User: The target is the hemerythrin-like metal-binding domain protein from Desulfuromonas thiophila: MATICWKSCYEIGVGTFDAEHQNLVRLVNALYEGIRQHQGELLAQEVLDELILYTDKHFQHEEQYMEKYNYPAEARLHHQQEHQGLREQVLAYRQRLQSDPQNLLLPELFRFLRQWVLDHIVETDMQFGAFLRQHSVYDCGPPVL

The starting design is a 70-residue minibinder: RRRLTRKELRRIMNDDMDDFLEDFERFIRRINDDSDDDDDDEEESMIYDFFLDVQDFMYDFYDFLLDKVQ

Co-folded model of the target and the binder:
Amino acid sequence: MATICWKSCYEIGVGTFDAEHQNLVRLVNALYEGIRQHQGELLAQEVLDELILYTDKHFQHEEQYMEKYNYPAEARLHHQQEHQGLREQVLAYRQRLQSDPQNLLLPELFRFLRQWVLDHIVETDMQFGAFLRQHSVYDCGPPVL
Amino acid sequence: RRRLTRKELRRIMNDDMDDFLEDFERFIRRINDDSDDDDDDEEESMIYDFFLDVQDFMYDFYDFLLDKVQ
Repeated sequence: MATICWKSCYEIGVGTFDAEHQNLVRLVNALYEGIRQHQGELLAQEVLDELILYTDKHFQHEEQYMEKYNYPAEARLHHQQEHQGLREQVLAYRQRLQSDPQNLLLPELFRFLRQWVLDHIVETDMQFGAFLRQHSVYDCGPPVL
Repeated sequence: RRRLTRKELRRIMNDDMDDFLEDFERFIRRINDDSDDDDDDEEESMIYDFFLDVQDFMYDFYDFLLDKVQ
């Protein structure tokens, strides 16, 4: 199945962020289930709006802990650039979907989100998780809403 | 010759999926352009679903390969 099956090798070892990553994966999978059910543009727009809101909160939560524990400047900048890159791409997809009556962008959007989320978790978030664990941080406080 | 890393395999899988989706989009557009306003929405939907089935198979195959690479 094209949906993401959560694997323990995706876990960065910080319980709060691991739970947030699983929720991101569930949202990406919900997009694919909607594509399969031919729920089309309305479901895709609803899921995408929820992804934008949730990723923004999740990124702010991670960046608060980067600042709190003085995550090295080069790694912090790279991590923040990946976050900004996703934000820009998701907003661009939302605009492009408004002129896609054949739903041809939906599989491309899912494939982009799927690959982005997995690559971000296993590469960039893993490095941040390792840093937090070196500071004995295995769970963070709830996100600032 | 060195063994394939998981990172290299993911990159190959991503490139293959991009190529597949490009072929899918071109195929659907070509069918629609060749139509003389055919009412075969059911056939187009079946073709769309077939491409999703192929995508599912590709990811299942990639997951199998990833499990073989340490």

Where do they meet?

Reply: Binder helix 1 runs along target L104, P107, R111, Q115, D119 and E123. Helix 2 covers target M1, A2, Y32, I35, R36, H38 and R114. The structures and binding effects here are all model predictions, so experiments could disagree.

User: In the first round, is R2H predicted to make this a better binder?

Reply: No, it comes out about the same. Neither residue at this binder loop position holds a steady target contact. The starting design remains the running best.

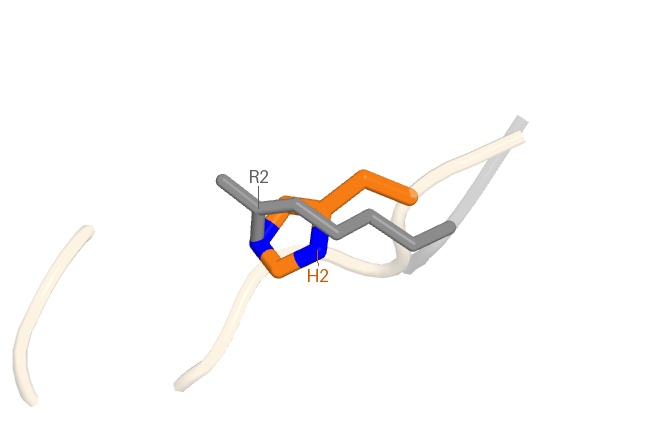
R2H, with no target residue near enough to draw; close-ups show old side chains in gray, new ones in orange and target residues in blue. In every panel, a dashed line is a polar contact in that particular model; the description keeps to bonds found in a majority of the models.

User: Do L21A, I28V and D60G improve predicted binding?

Reply: No, they make it far worse, with no reliable pose. Binder L21 lies against target P107 and R111, I28 against L104, and D60 hydrogen-bonds to the M1 backbone. Shrinking all three probably removes too much support.

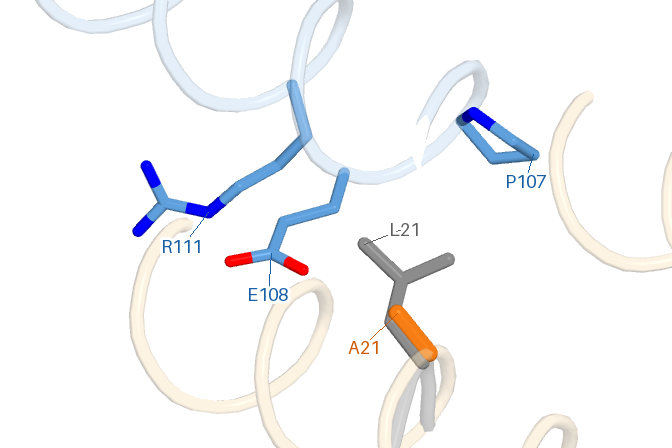
L21A overlaid on the earlier pose, near target P107, E108 and R111.

User: How do I28W and Q55M affect the computed favourability of binding?

Reply: It rises sharply, making this the running best. On helix 1, W28 keeps the contact with target L104 and adds Q102. On helix 2, Q55 touches target A2, whereas M55 meets Y32 and F110. Both plausibly bury more nonpolar surface, though their shares cannot be separated.

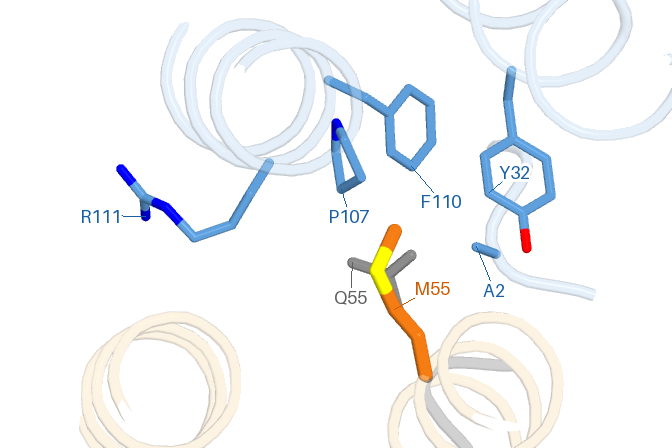
Q55M beside target A2, Y32 and F110.

User: If D53E and D60T were the only differences from the running best, would predicted binding stay the same?

Reply: Yes, roughly, so neither is kept. Binder E53 only grazes target R36, where D53 forms a salt bridge, and T60 preserves the hydrogen bond to the M1 backbone. That salt bridge seems dispensable.

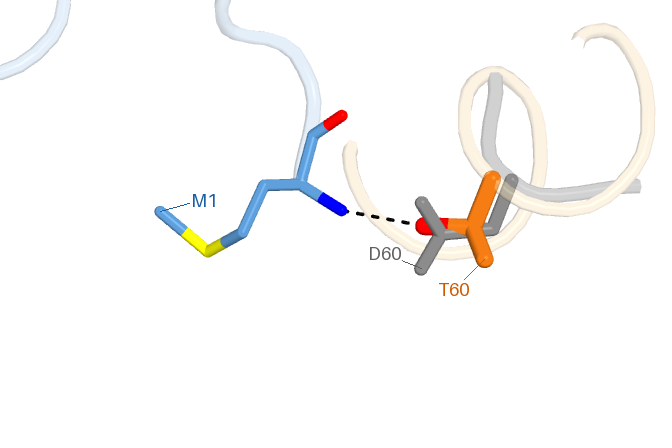
D60T beside target M1.

User: Is binding expected to be better or worse after Y48F and D63P?

Reply: Far worse, apparently, and the pose becomes uncertain. Phenylalanine cannot make binder Y48's hydrogen bond to the target N103 backbone. Binder D63 has no stable contact, but proline there could disrupt helix 2.

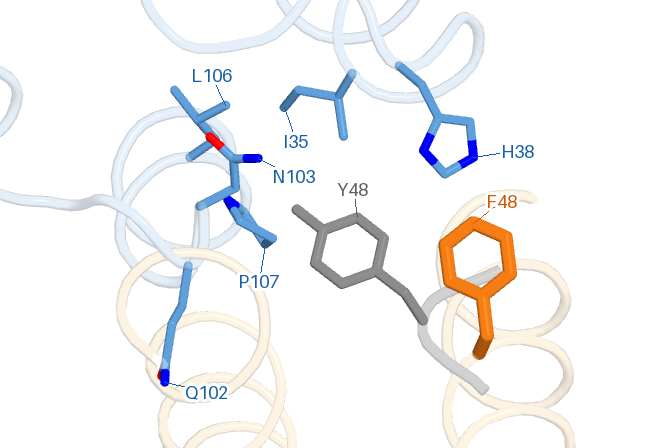
Y48F overlaid on the earlier pose, near target I35, H38, N103 and P107.

User: Can I order L21M, F24Y and L52M without expecting to lose binding?

Reply: Yes, predicted binding improves, and this becomes the running best. Binder M21 adds target E108 to the P107 and R111 contacts. Y24 still lies against target L104, and its hydroxyl allows a hydrogen bond to that backbone. M52 retains target I35 and R36, reaches P107 and adds a backbone hydrogen bond with Y32.

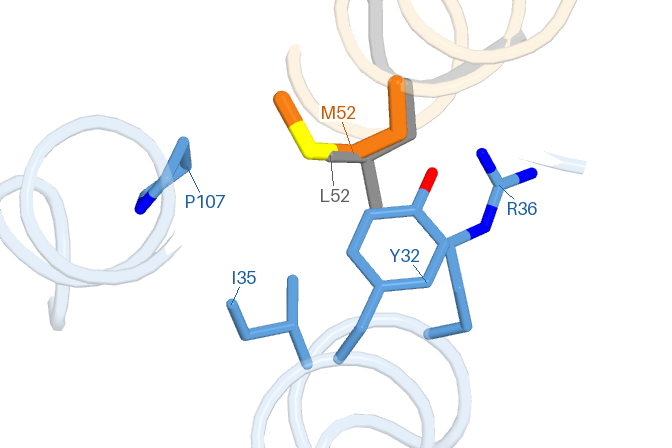
L52M among target Y32, I35, R36 and P107.

User: Does the reversal M21L make a better binder in the model?

Reply: No, a worse one, so methionine stays. Leucine touches the same target residues, P107, E108 and R111, but binder Y24 loses its hydrogen bond and Y48 loses target L104 and P107. Flexible methionine may let its neighbours settle better than branched leucine does.

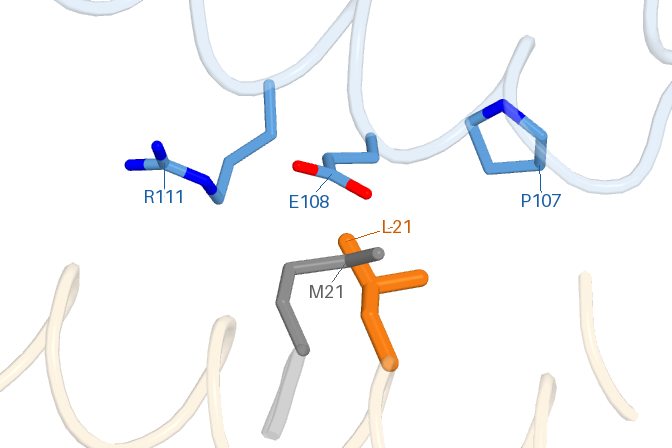
M21L beside target P107, E108 and R111.

User: Do E44D, Y59F and D63Y improve modelled binding?

Reply: No, they make it much worse. On helix 2, D44 loses a faint contact with target Q102, and F59 trades target R114 for Y32, F110 and R111. Y63 rests on target R114, giving up D63's salt bridge to target K7. Binder Y24 also loses its hydrogen bond. Lost polar pairings may outweigh the new packing.

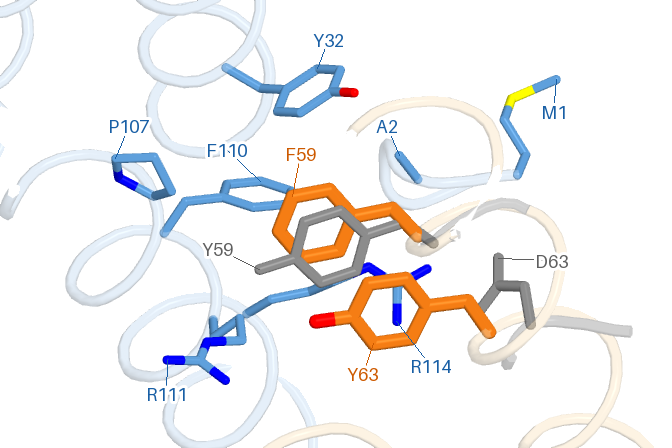
Y59F and D63Y, with the old binder overlaid on the new pose, near target A2, Y32, F110, R111 and R114.

User: What happens to the predicted favourability of binding with N14M, M52Y and D60P?

Reply: It falls steeply, leaving no dependable pose. Methionine cannot replace binder N14's hydrogen bond to target D119. Tyrosine may crowd M52's place by target I35 and R36, and proline at 60 could distort helix 2 near target M1. Any of these could be responsible.

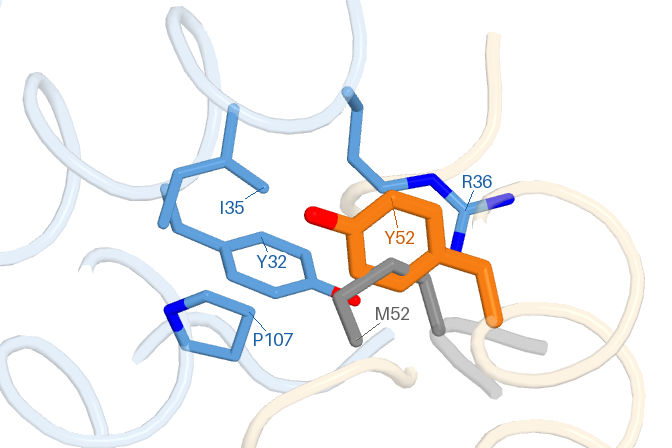
M52Y overlaid on the earlier pose, near target Y32, I35, R36 and P107.

User: With only M17Q, D56K and D63Y changed, would computed binding remain the same?

Reply: No, it would drop greatly, and the binder has no convincing placement. Binder D56 hydrogen-bonds to target A2 and Y32 and pairs with R36, which would probably repel lysine. The other mutations alter M17's packing against target R111 and remove the charge that pairs D63 with target K7.

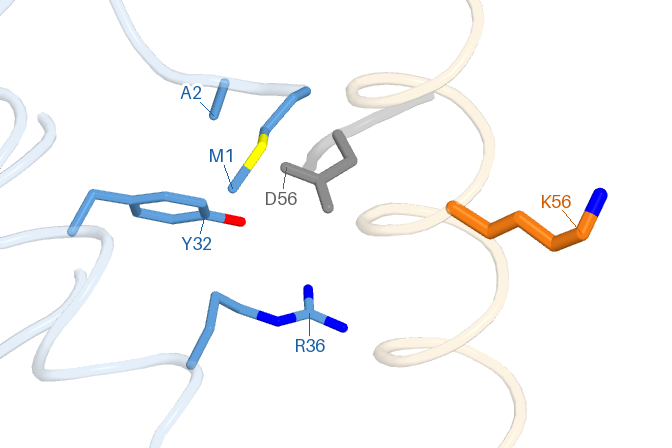
D56K overlaid on the earlier pose, near target M1, A2, Y32 and R36.

User: Would the model bind better or worse after D18Q and W28V?

Reply: Much worse, with no trustworthy pose. Glutamine lacks the charge for binder D18's salt bridge to target R111, and valine offers target L104 far less surface than tryptophan. Either loss could loosen helix 1.

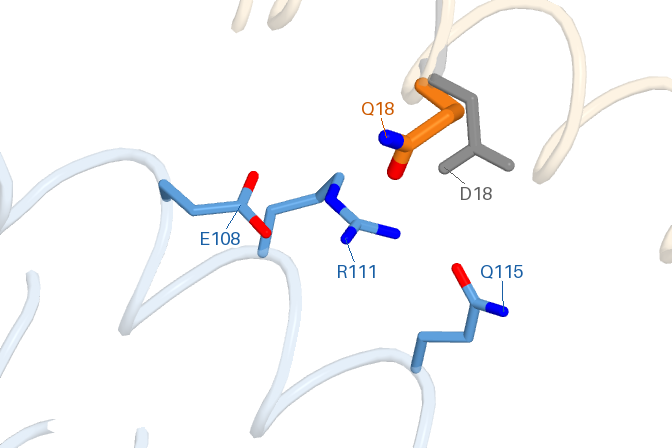
D18Q overlaid on the earlier pose, near target E108, R111 and Q115.

User: Going by the predictions, can I order D18S, M52I and D56G without losing binding?

Reply: No, binding likely drops. Binder S18 loses the salt bridge to target R111. I52 keeps target I35 and P107 but loses the backbone hydrogen bonds, and G56 forfeits the polar network with target A2, Y32 and R36. These losses probably add up.

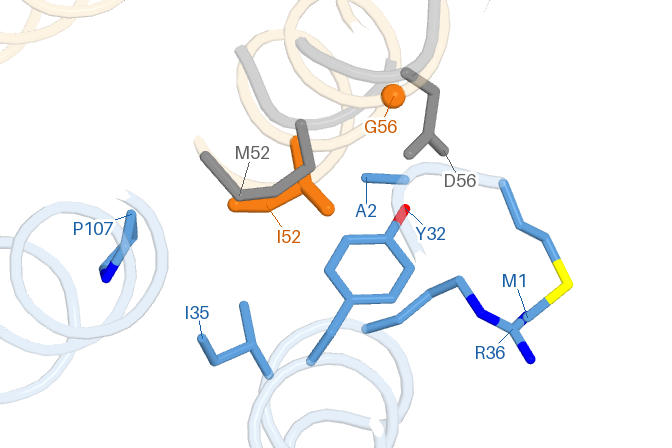
M52I and D56G near target M1, A2, Y32, I35, R36 and P107.

User: Is M55L expected to make a better binder?

Reply: No, a worse one. Binder M55 sits against target A2 and F110, while leucine only brushes A2 and Y32. Being hydrophobic seems insufficient here, and methionine's reach probably matters.

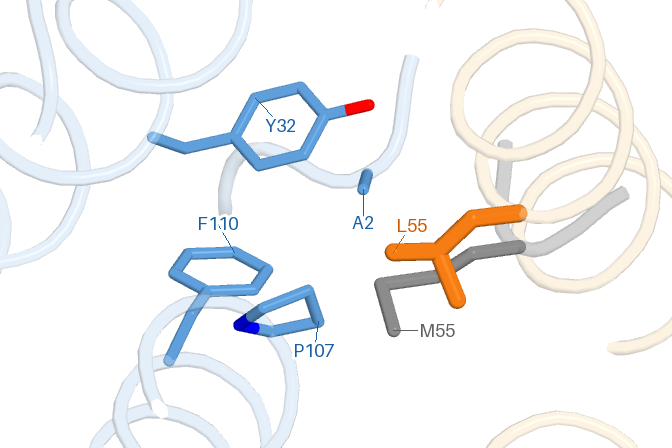
M55L near target A2, Y32, P107 and F110.

User: Does N14Y improve predicted binding?

Reply: Yes, and it becomes the running best. Like asparagine, this helix 1 tyrosine touches target Q115 and hydrogen-bonds to D119, but it also packs against D119. The ring likely adds surface without sacrificing the polar link. Binder D63 also gains a salt bridge to target R114.

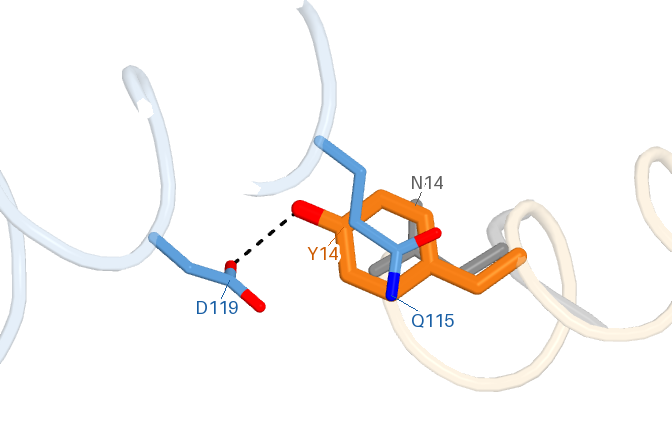
N14Y beside target Q115 and D119.

User: On this background, how does M21L affect the computed favourability of binding?

Reply: It goes down a long way. Leucine keeps target P107 and R111 but misses E108. Binder Y24 again loses its hydrogen bond, and binder K7 loses target E123, suggesting an effect along helix 1.

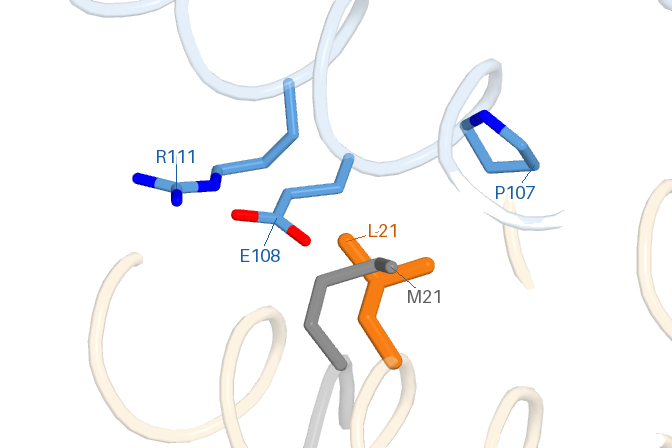
M21L near target P107, E108 and R111.

User: If only D18F and M55R differed from the running best, would modelled binding hold?

Reply: No, it would fall heavily, with no clear pose. Phenylalanine removes binder D18's salt bridge to target R111. Arginine replaces M55's contact with target A2 by a charge near nonpolar F110 and positive R111, probably a poor setting for it.

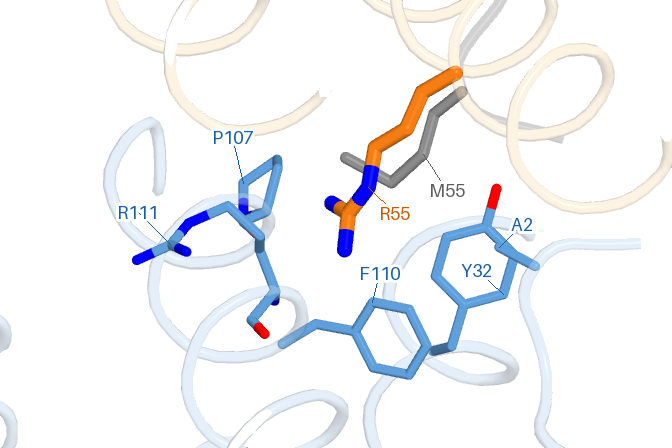
M55R overlaid on the earlier pose, near target A2, Y32, F110 and R111.

User: Is predicted binding better or worse after K7R on the binder?

Reply: Neither, it should be similar, so lysine stays. Both residues form a helix 1 salt bridge with target E123, so either positive side chain appears to serve.

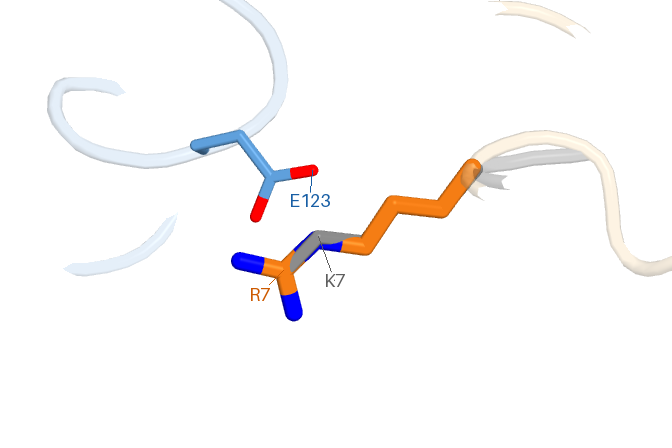
K7R beside target E123.

User: Can I order Y48F alone without expecting weaker binding?

Reply: Yes, predicted binding holds steady, though tyrosine is retained. The binder's ring still meets target I35, H38 and P107, losing only L104. The hydroxyl seems unnecessary here, which points to D63P in the earlier pairing, although that background differs.

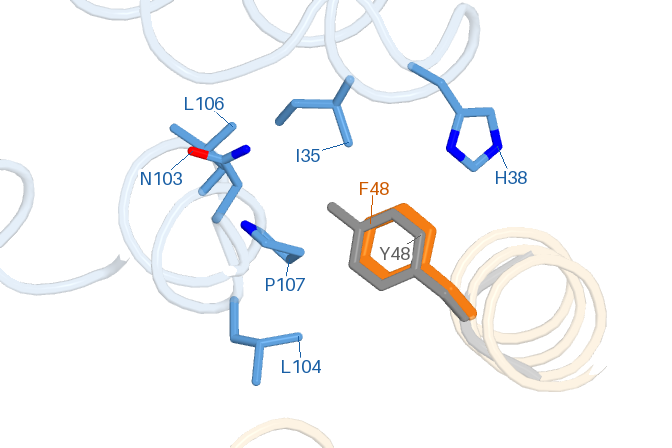
Y48F among target I35, H38, L104 and P107.

User: Do M21L and N32R make a better binder in the model?

Reply: No, a far worse one. Binder R32 touches target Q102 without N32's hydrogen bond. L21 again misses target E108, and binder Y24's hydrogen bond disappears. M21L alone causes a large predicted drop, so the effect of N32R is unclear.

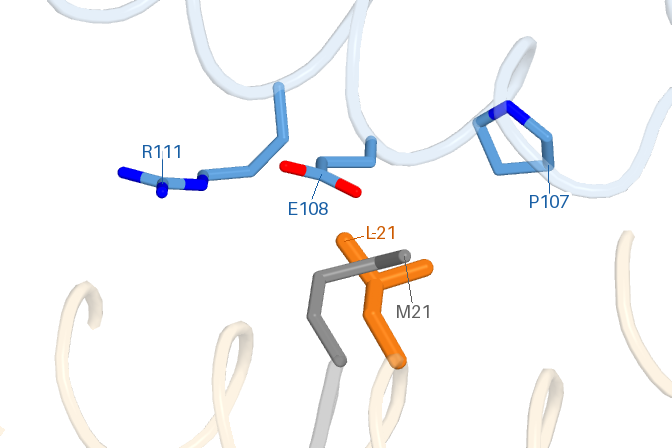
M21L alongside target P107, E108 and R111.

User: Which design is best overall?

Reply: The one carrying N14Y, L21M, F24Y, I28W, L52M and Q55M, predicted to bind far better than the start, with a confidently modelled interface: RRRLTRKELRRIMYDDMDDFMEDYERFWRRINDDSDDDDDDEEESMIYDFFMDVMDFMYDFYDFLLDKVQ

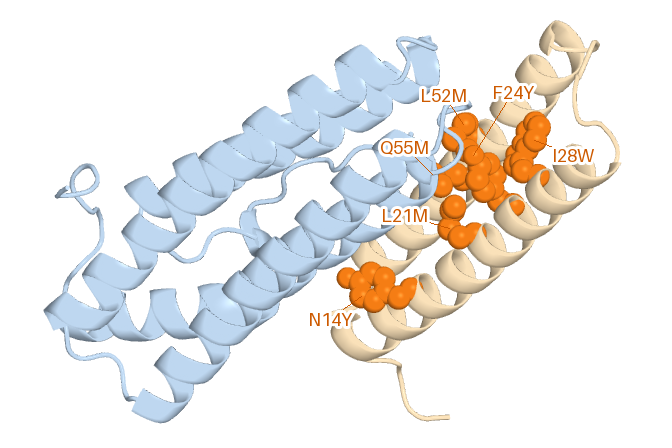
The final complex, with the target in pale blue, the binder in pale orange and changed side chains as orange spheres.

User: What does this target want from a binder?

Reply: The predictions favor a nonpolar core edged by matching polar groups. The clearest preferences are binder methionines at 21, against target P107, E108 and R111, and at 55, near A2, plus tyrosine at 14 for target Q115 and D119. Binder Y24 and W28 cover target L104, and M52 covers I35 and R36, though each arrives with other mutations. Position 48 accepts tyrosine or phenylalanine.

Around that core, the predictions favor lysine or arginine at binder 7 for target E123, and aspartates at binder 18, 56 and 63 for target R111, R36 and R114. The evidence for those acids comes only from combined mutations, as do the cautions against prolines in helix 2, valine at 28 and positive charges at 55 or 56. The firmest thing to avoid is leucine in place of methionine at 21 or 55, since either swap alone weakens predicted binding.